Antibody side chains against the sulfur carrier protein ThiS

Target, bacterial ThiS: MRVRYGQQEYEFAERMSVRKLLERLGVLPETVVVVRNEEIVTEDEMLDINDEVELIRVVSGGRAGV

Starting antibody Fv, with heavy chain (HC) and light chain (LC) each numbered sequentially: VH: EVQLVESGGGLVRPGRSLRLSCTVSGFDLSKSDMSWVRQAPGKGLEWISFIRNKNLEYTKEYAASVKGRFTISRDDSKNIAYLQMNSLKTEDTAVYYCTRGLYFILIGDNPETYGVWGQGTTVTVSS VL: DIQMTQSPSSLSASVGDRVTITCRTSQDIDDDLAWYQQKPGKAPKLLIFDASKLHTGVPSRFSGSGSGTVFTLTISSLQPEDFAAYYCQQYGSRPYTFGQGTRLEIK

All structures and binding outcomes here are predictions, with no measurements behind them.

Q: We are choosing designs to keep, so should HC Asn55Tyr bind worse than the starting design?

A: Yes, it is predicted to bind worse. Asn55, in CDR-H2, hydrogen-bonds to the target's Gln8 and Tyr10 and the backbone of Tyr5 and Gln7. The candidate cannot be placed reliably, but a bulky ring probably cannot reproduce the small amide's network.

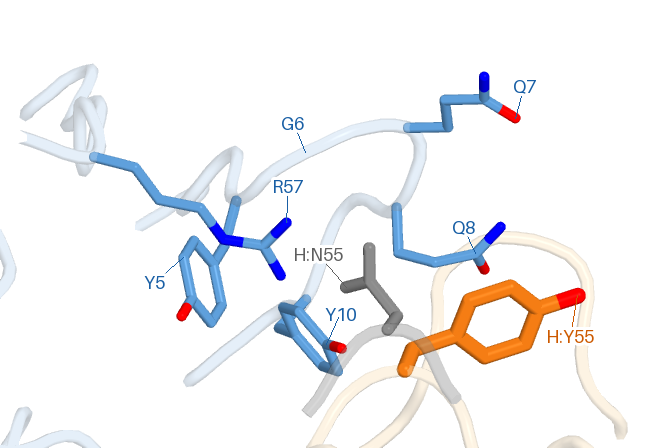
HC Asn55Tyr near target Tyr5, Gln7, Gln8 and Tyr10, with the old side chain gray, the new orange and the target blue. These views use one predicted model apiece and draw its polar contacts as dashes; only those that persist from model to model count as bonds in the text.

Q: A colleague thinks HC Ile105Asn with LC Asp32Tyr weakens binding. Is that true?

A: No, predicted binding is comparable. Asn105, in CDR-H3, keeps the backbone pairing with target Glu11 and adds packing on Phe12. Tyr32, in CDR-L1, trades salt bridges to target Lys20 and Arg24 for packing on Lys20 and a hydrogen bond to Glu23, while HC Arg52 loses its contacts. Gains and losses may cancel.

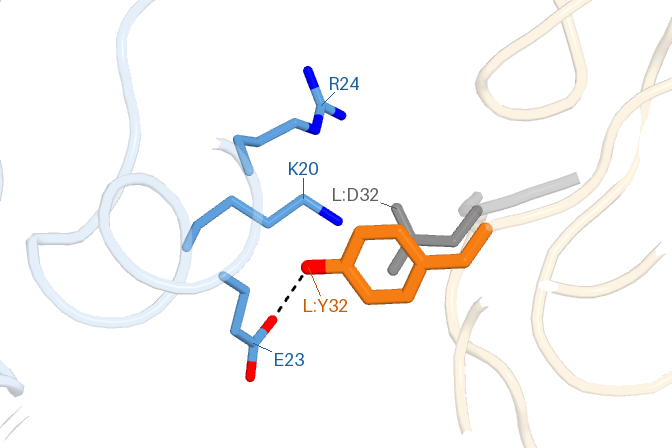
LC Asp32Tyr near target Lys20, Glu23 and Arg24, with the old binder laid onto the new pose.

Q: Which binds more strongly, HC Ile105Leu with LC Asp50Ser or the starting design?

A: Neither; the predictions look equivalent, though this candidate's pose is uncertain. Ile105 binds through its backbone, which leucine shares. Asp50, in CDR-L2, attracts target Arg24 but sits near Glu14, so removing its charge may cost little.

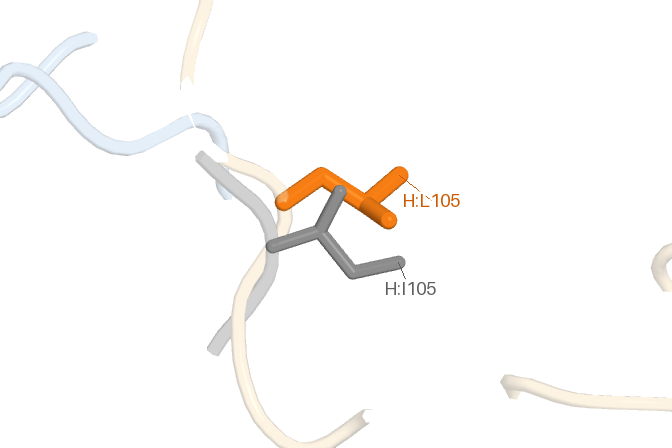
HC Ile105Leu, with no target residue close enough to draw.

Q: Is HC Asn55Thr with HC Ile107Arg bad news?

A: Yes, predicted binding suffers, and no dependable pose emerges. Threonine lacks the amide of Asn55. Ile107, in CDR-H3, lies against target Arg2, Glu9, Tyr10 and Glu11, where a long, charged chain may fit poorly. Either swap could be responsible.

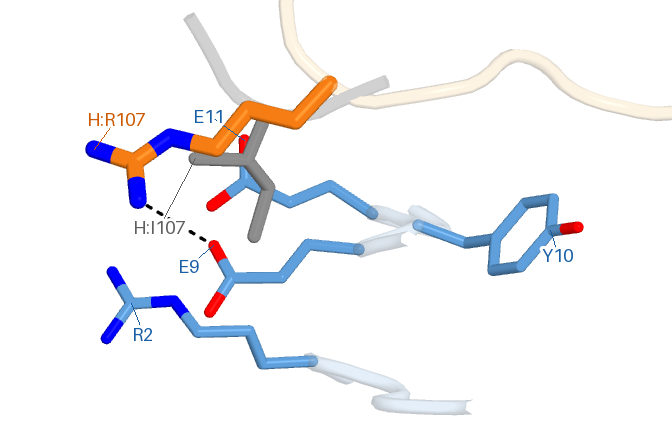
HC Ile107Arg near target Arg2, Glu9, Tyr10 and Glu11.

Q: Should we expect HC Leu106Gln to bind worse than the starting design?

A: Yes, it is predicted to be weaker. Leu106, in CDR-H3, rests against target Gln8 and Tyr10. The new contacts are uncertain, but a polar amide probably covers the aromatic ring less well.

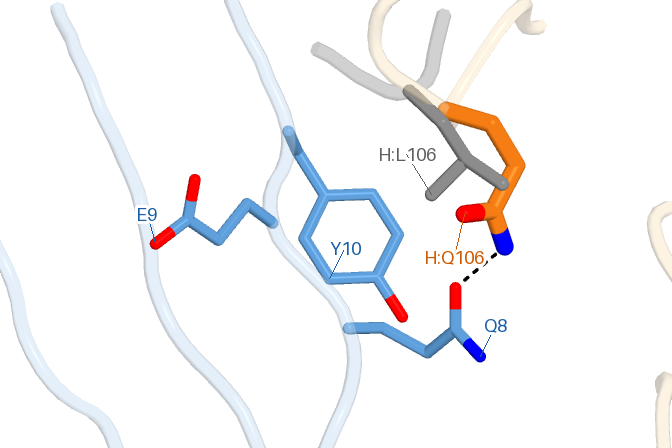
HC Leu106Gln near target Gln8, Glu9 and Tyr10.

Q: My colleague expects poorer binding from HC Lys31Tyr with LC Asp32Trp. Do you agree?

A: Yes, the prediction agrees, without settling on a pose. Lys31, in CDR-H1, only grazes target Gln8, whereas tryptophan removes Asp32's salt bridges. Since tyrosine at LC 32 was tolerated in another pairing, extra bulk at either site may matter more than charge.

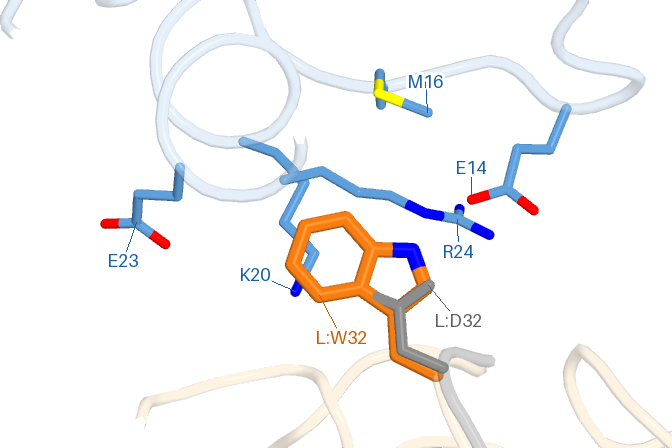
LC Asp32Trp laid onto the earlier pose, near target Lys20, Glu23 and Arg24.

Q: How does HC Lys31Thr rank against the starting design?

A: The candidate is predicted to be stronger and becomes the best design so far. Threonine also just brushes target Gln8, so local contacts do not explain the gain. Elsewhere, salt bridges appear from LC Asp31 to target Lys20 and from LC Arg94 to target Glu23, suggesting a small shift in fit.

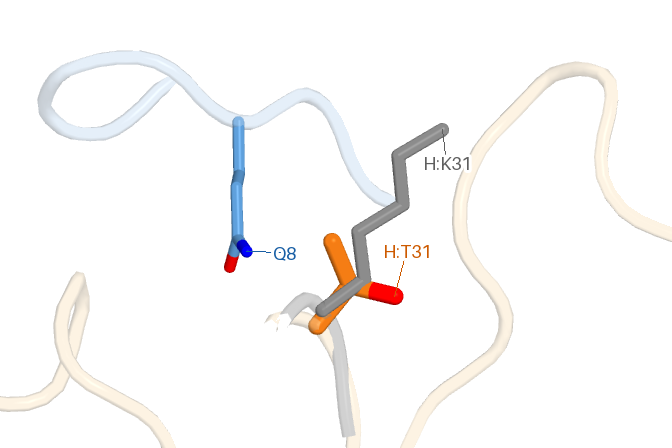
HC Lys31Thr near target Gln8.

Q: Does adding HC Leu106Glu spell trouble?

A: Yes, predicted binding falls sharply, with no trustworthy pose. Like glutamine, glutamate replaces a hydrocarbon against target Gln8 and Tyr10. It also brings negative charge near target Glu9, which may explain the larger loss.

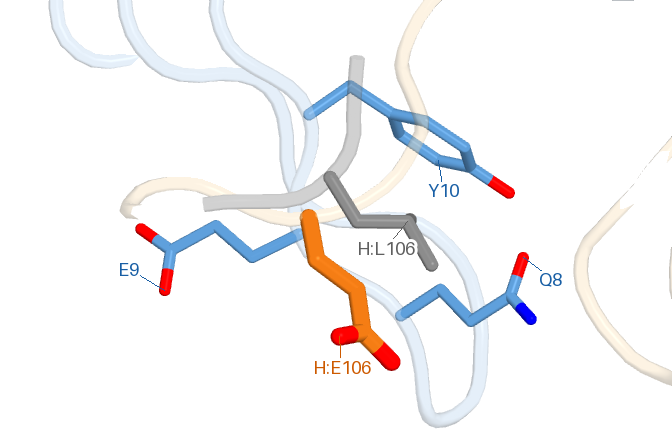
HC Leu106Glu laid onto the earlier pose, near target Gln8, Glu9 and Tyr10.

Q: Should HC Asn53Gln with HC Leu56Phe bind worse than the best design so far?

A: No, it is predicted to bind better, and both CDR-H2 swaps carry forward. Position 53 stays marginal, brushing target Tyr10 instead of Gln8. Leu56 touched target Tyr5 and Leu25, and Phe56 extends to Tyr10 and Val27 as well. Fuller coverage of this hydrophobic patch is plausible as the cause, though neither swap is tested alone.

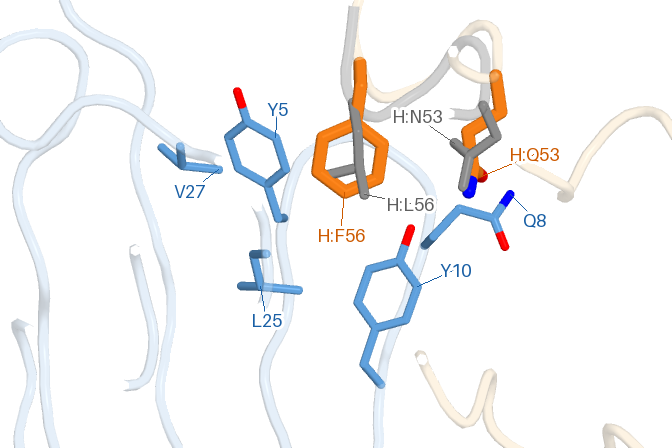
HC Leu56Phe and HC Asn53Gln near target Tyr5, Gln8, Tyr10, Leu25 and Val27.

Q: Is my colleague right that HC Ile107Val binds more poorly?

A: Yes, according to the prediction. Valine touches the same target residues and keeps the backbone bond to Glu9, so the contacts give no clear reason. With one carbon fewer, it may pack less snugly.

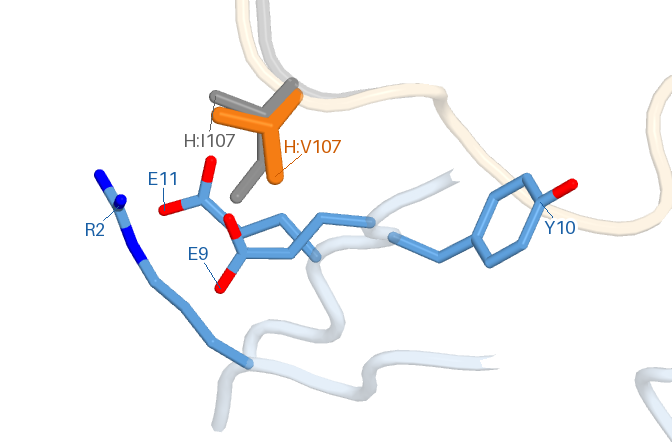
HC Ile107Val near target Arg2, Glu9, Tyr10 and Glu11.

Q: Which is stronger, HC Glu57Tyr with HC Ile107Asp or the best design so far?

A: The best design so far, by a wide predicted margin; the candidate's placement is unclear. Glu57, in CDR-H2, has only slight contact with target Arg57 here. Aspartate replaces Ile107's hydrophobic bulk with charge beside target Glu9 and Glu11, making it a likely but unproven culprit.

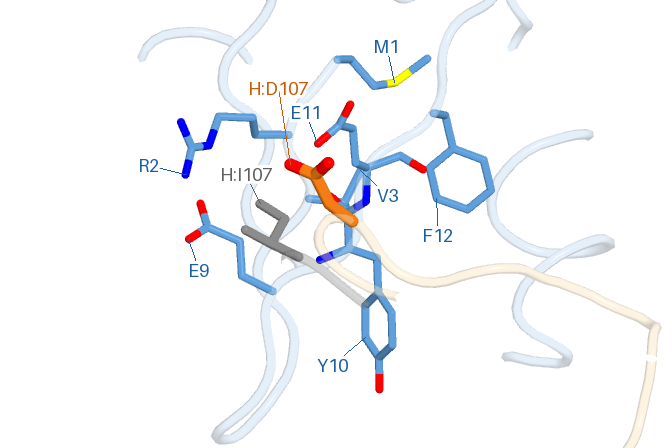
HC Ile107Asp laid onto the earlier pose, near target Arg2, Glu9, Tyr10 and Glu11.

Q: Is HC Ile107Val with LC Pro95Ser bad for binding?

A: Yes, predicted binding drops steeply, further than with valine alone, and the pose is unresolved. Pro95, in CDR-L3, has no consistent target contact, so any added harm is probably indirect.

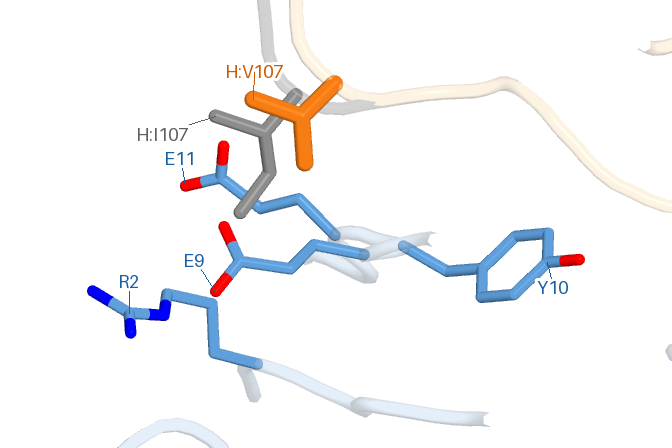
HC Ile107Val near target Arg2, Glu9, Tyr10 and Glu11.

Q: Should HC Phe104Pro with LC Pro95Ser bind worse than the best design so far?

A: No, it is predicted to bind far better, and both swaps are kept. Pro104 retains phenylalanine's packing on target Tyr10 and Leu25 but leaves Arg24, while neighbouring HC Tyr103 settles against target Phe12 and Arg24. Proline may stiffen CDR-H3 and make room for that tyrosine. Ser95 makes no lasting contact, but its contribution cannot be separated.

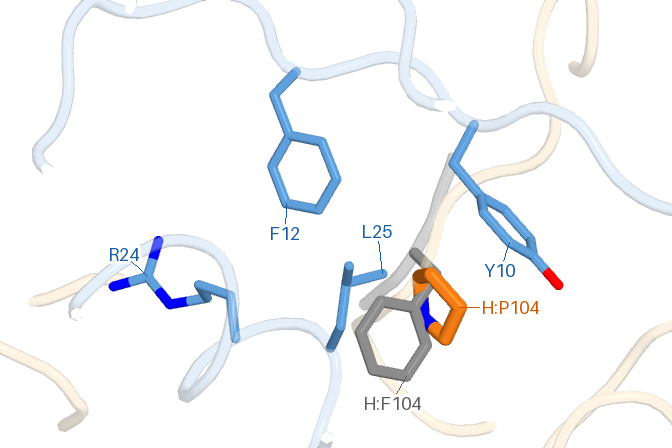
HC Phe104Pro near target Tyr10, Phe12, Arg24 and Leu25.

Q: A colleague suspects HC Pro104Arg weakens binding. What is your opinion?

A: It is predicted to be much weaker, with no reliable pose. Phenylalanine and proline both offer nonpolar surface to target Tyr10 and Leu25, and a flexible, charged arginine probably suits that patch poorly.

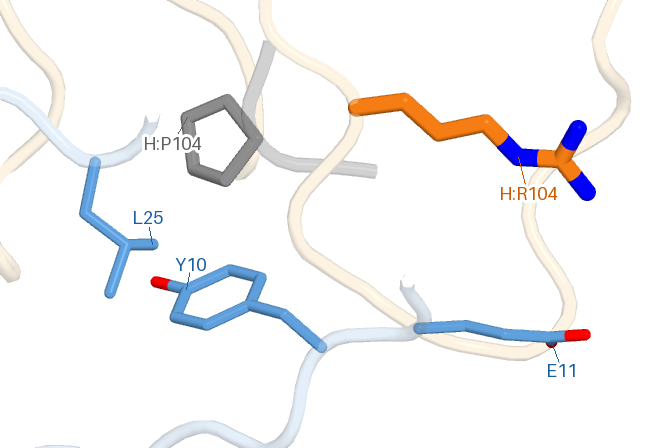
HC Pro104Arg laid onto the earlier pose, near target Tyr10, Glu11 and Leu25.

Q: How does LC Asp50Asn with LC Lys53Phe rank against the best design so far?

A: They are level in prediction, so neither swap is adopted. Asp50 and Lys53, in CDR-L2, each attract one of target Glu14 and Arg24 and repel the other. Asn50 hydrogen-bonds to both, and Phe53 hardly reaches Glu14. Losing attraction and repulsion together may balance out.

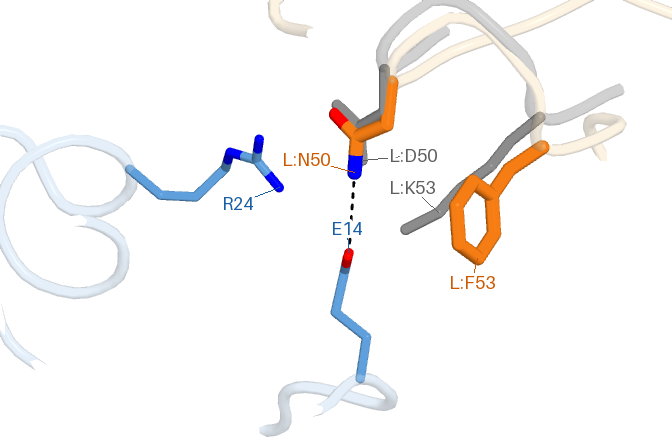
LC Asp50Asn and LC Lys53Phe near target Glu14 and Arg24.

Q: Is HC Phe56His with LC Asp32Leu bad news?

A: Yes, predicted binding falls a long way. His56 still touches target Tyr5 and hydrogen-bonds to Tyr10, but loses Leu25 and Val27. Leu32 exchanges salt bridges to target Lys20 and Arg24 for packing on Glu23 and Arg24. Both losses could contribute.

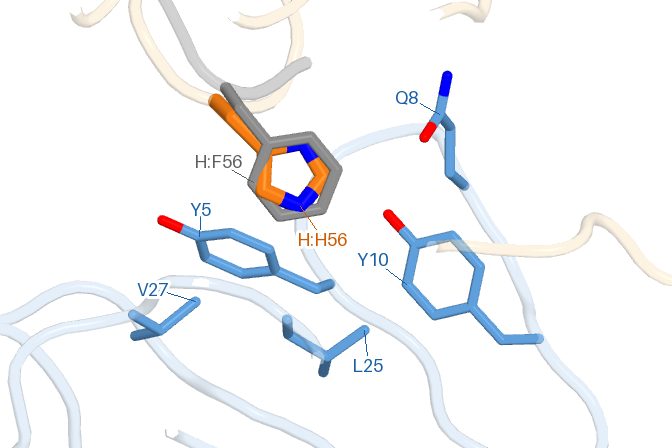
HC Phe56His near target Tyr5, Tyr10, Leu25 and Val27.

The best design overall carries HC Lys31Thr, Asn53Gln, Leu56Phe and Phe104Pro with LC Pro95Ser. It has a confidently modelled interface and is predicted to bind far better than the start.

Final sequence: VH: EVQLVESGGGLVRPGRSLRLSCTVSGFDLSTSDMSWVRQAPGKGLEWISFIRQKNFEYTKEYAASVKGRFTISRDDSKNIAYLQMNSLKTEDTAVYYCTRGLYPILIGDNPETYGVWGQGTTVTVSS VL: DIQMTQSPSSLSASVGDRVTITCRTSQDIDDDLAWYQQKPGKAPKLLIFDASKLHTGVPSRFSGSGSGTVFTLTISSLQPEDFAAYYCQQYGSRSYTFGQGTRLEIK

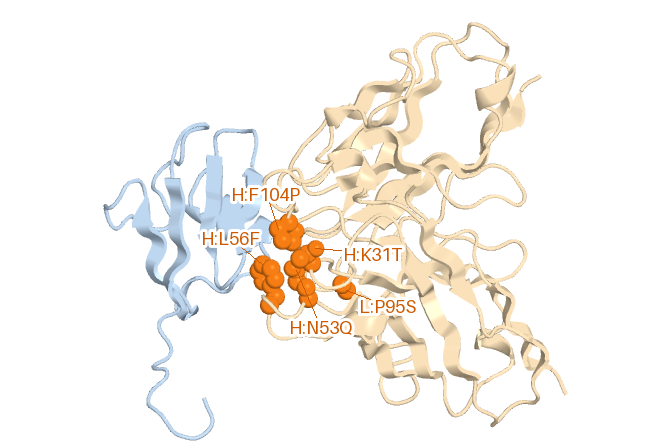
The final complex, with the target pale blue, the binder pale orange and the changed side chains as orange spheres.

The predictions favor nonpolar cover for the target's Tyr5, Tyr10, Leu25 and Val27, supplied by HC Phe56 and Pro104, with HC Tyr103 against target Phe12 and Arg24. Along the target strand from Gln8 to Glu11, they favor HC Leu106, Ile107 and backbone pairing, while the side chain at HC 105 appears adaptable. HC 55 seems to need its small amide, and HC 31 does better with threonine than lysine.

Aspartates at LC 30 to 32 complement the target's helical Lys20 and Arg24, although tyrosine at LC 32 and neutral residues at LC 50 and 53 are tolerated in paired swaps. The predictions argue against charge at HC 104, 106 or 107, a polar group at HC 106, a shorter chain at HC 107 and a bulky ring at HC 55.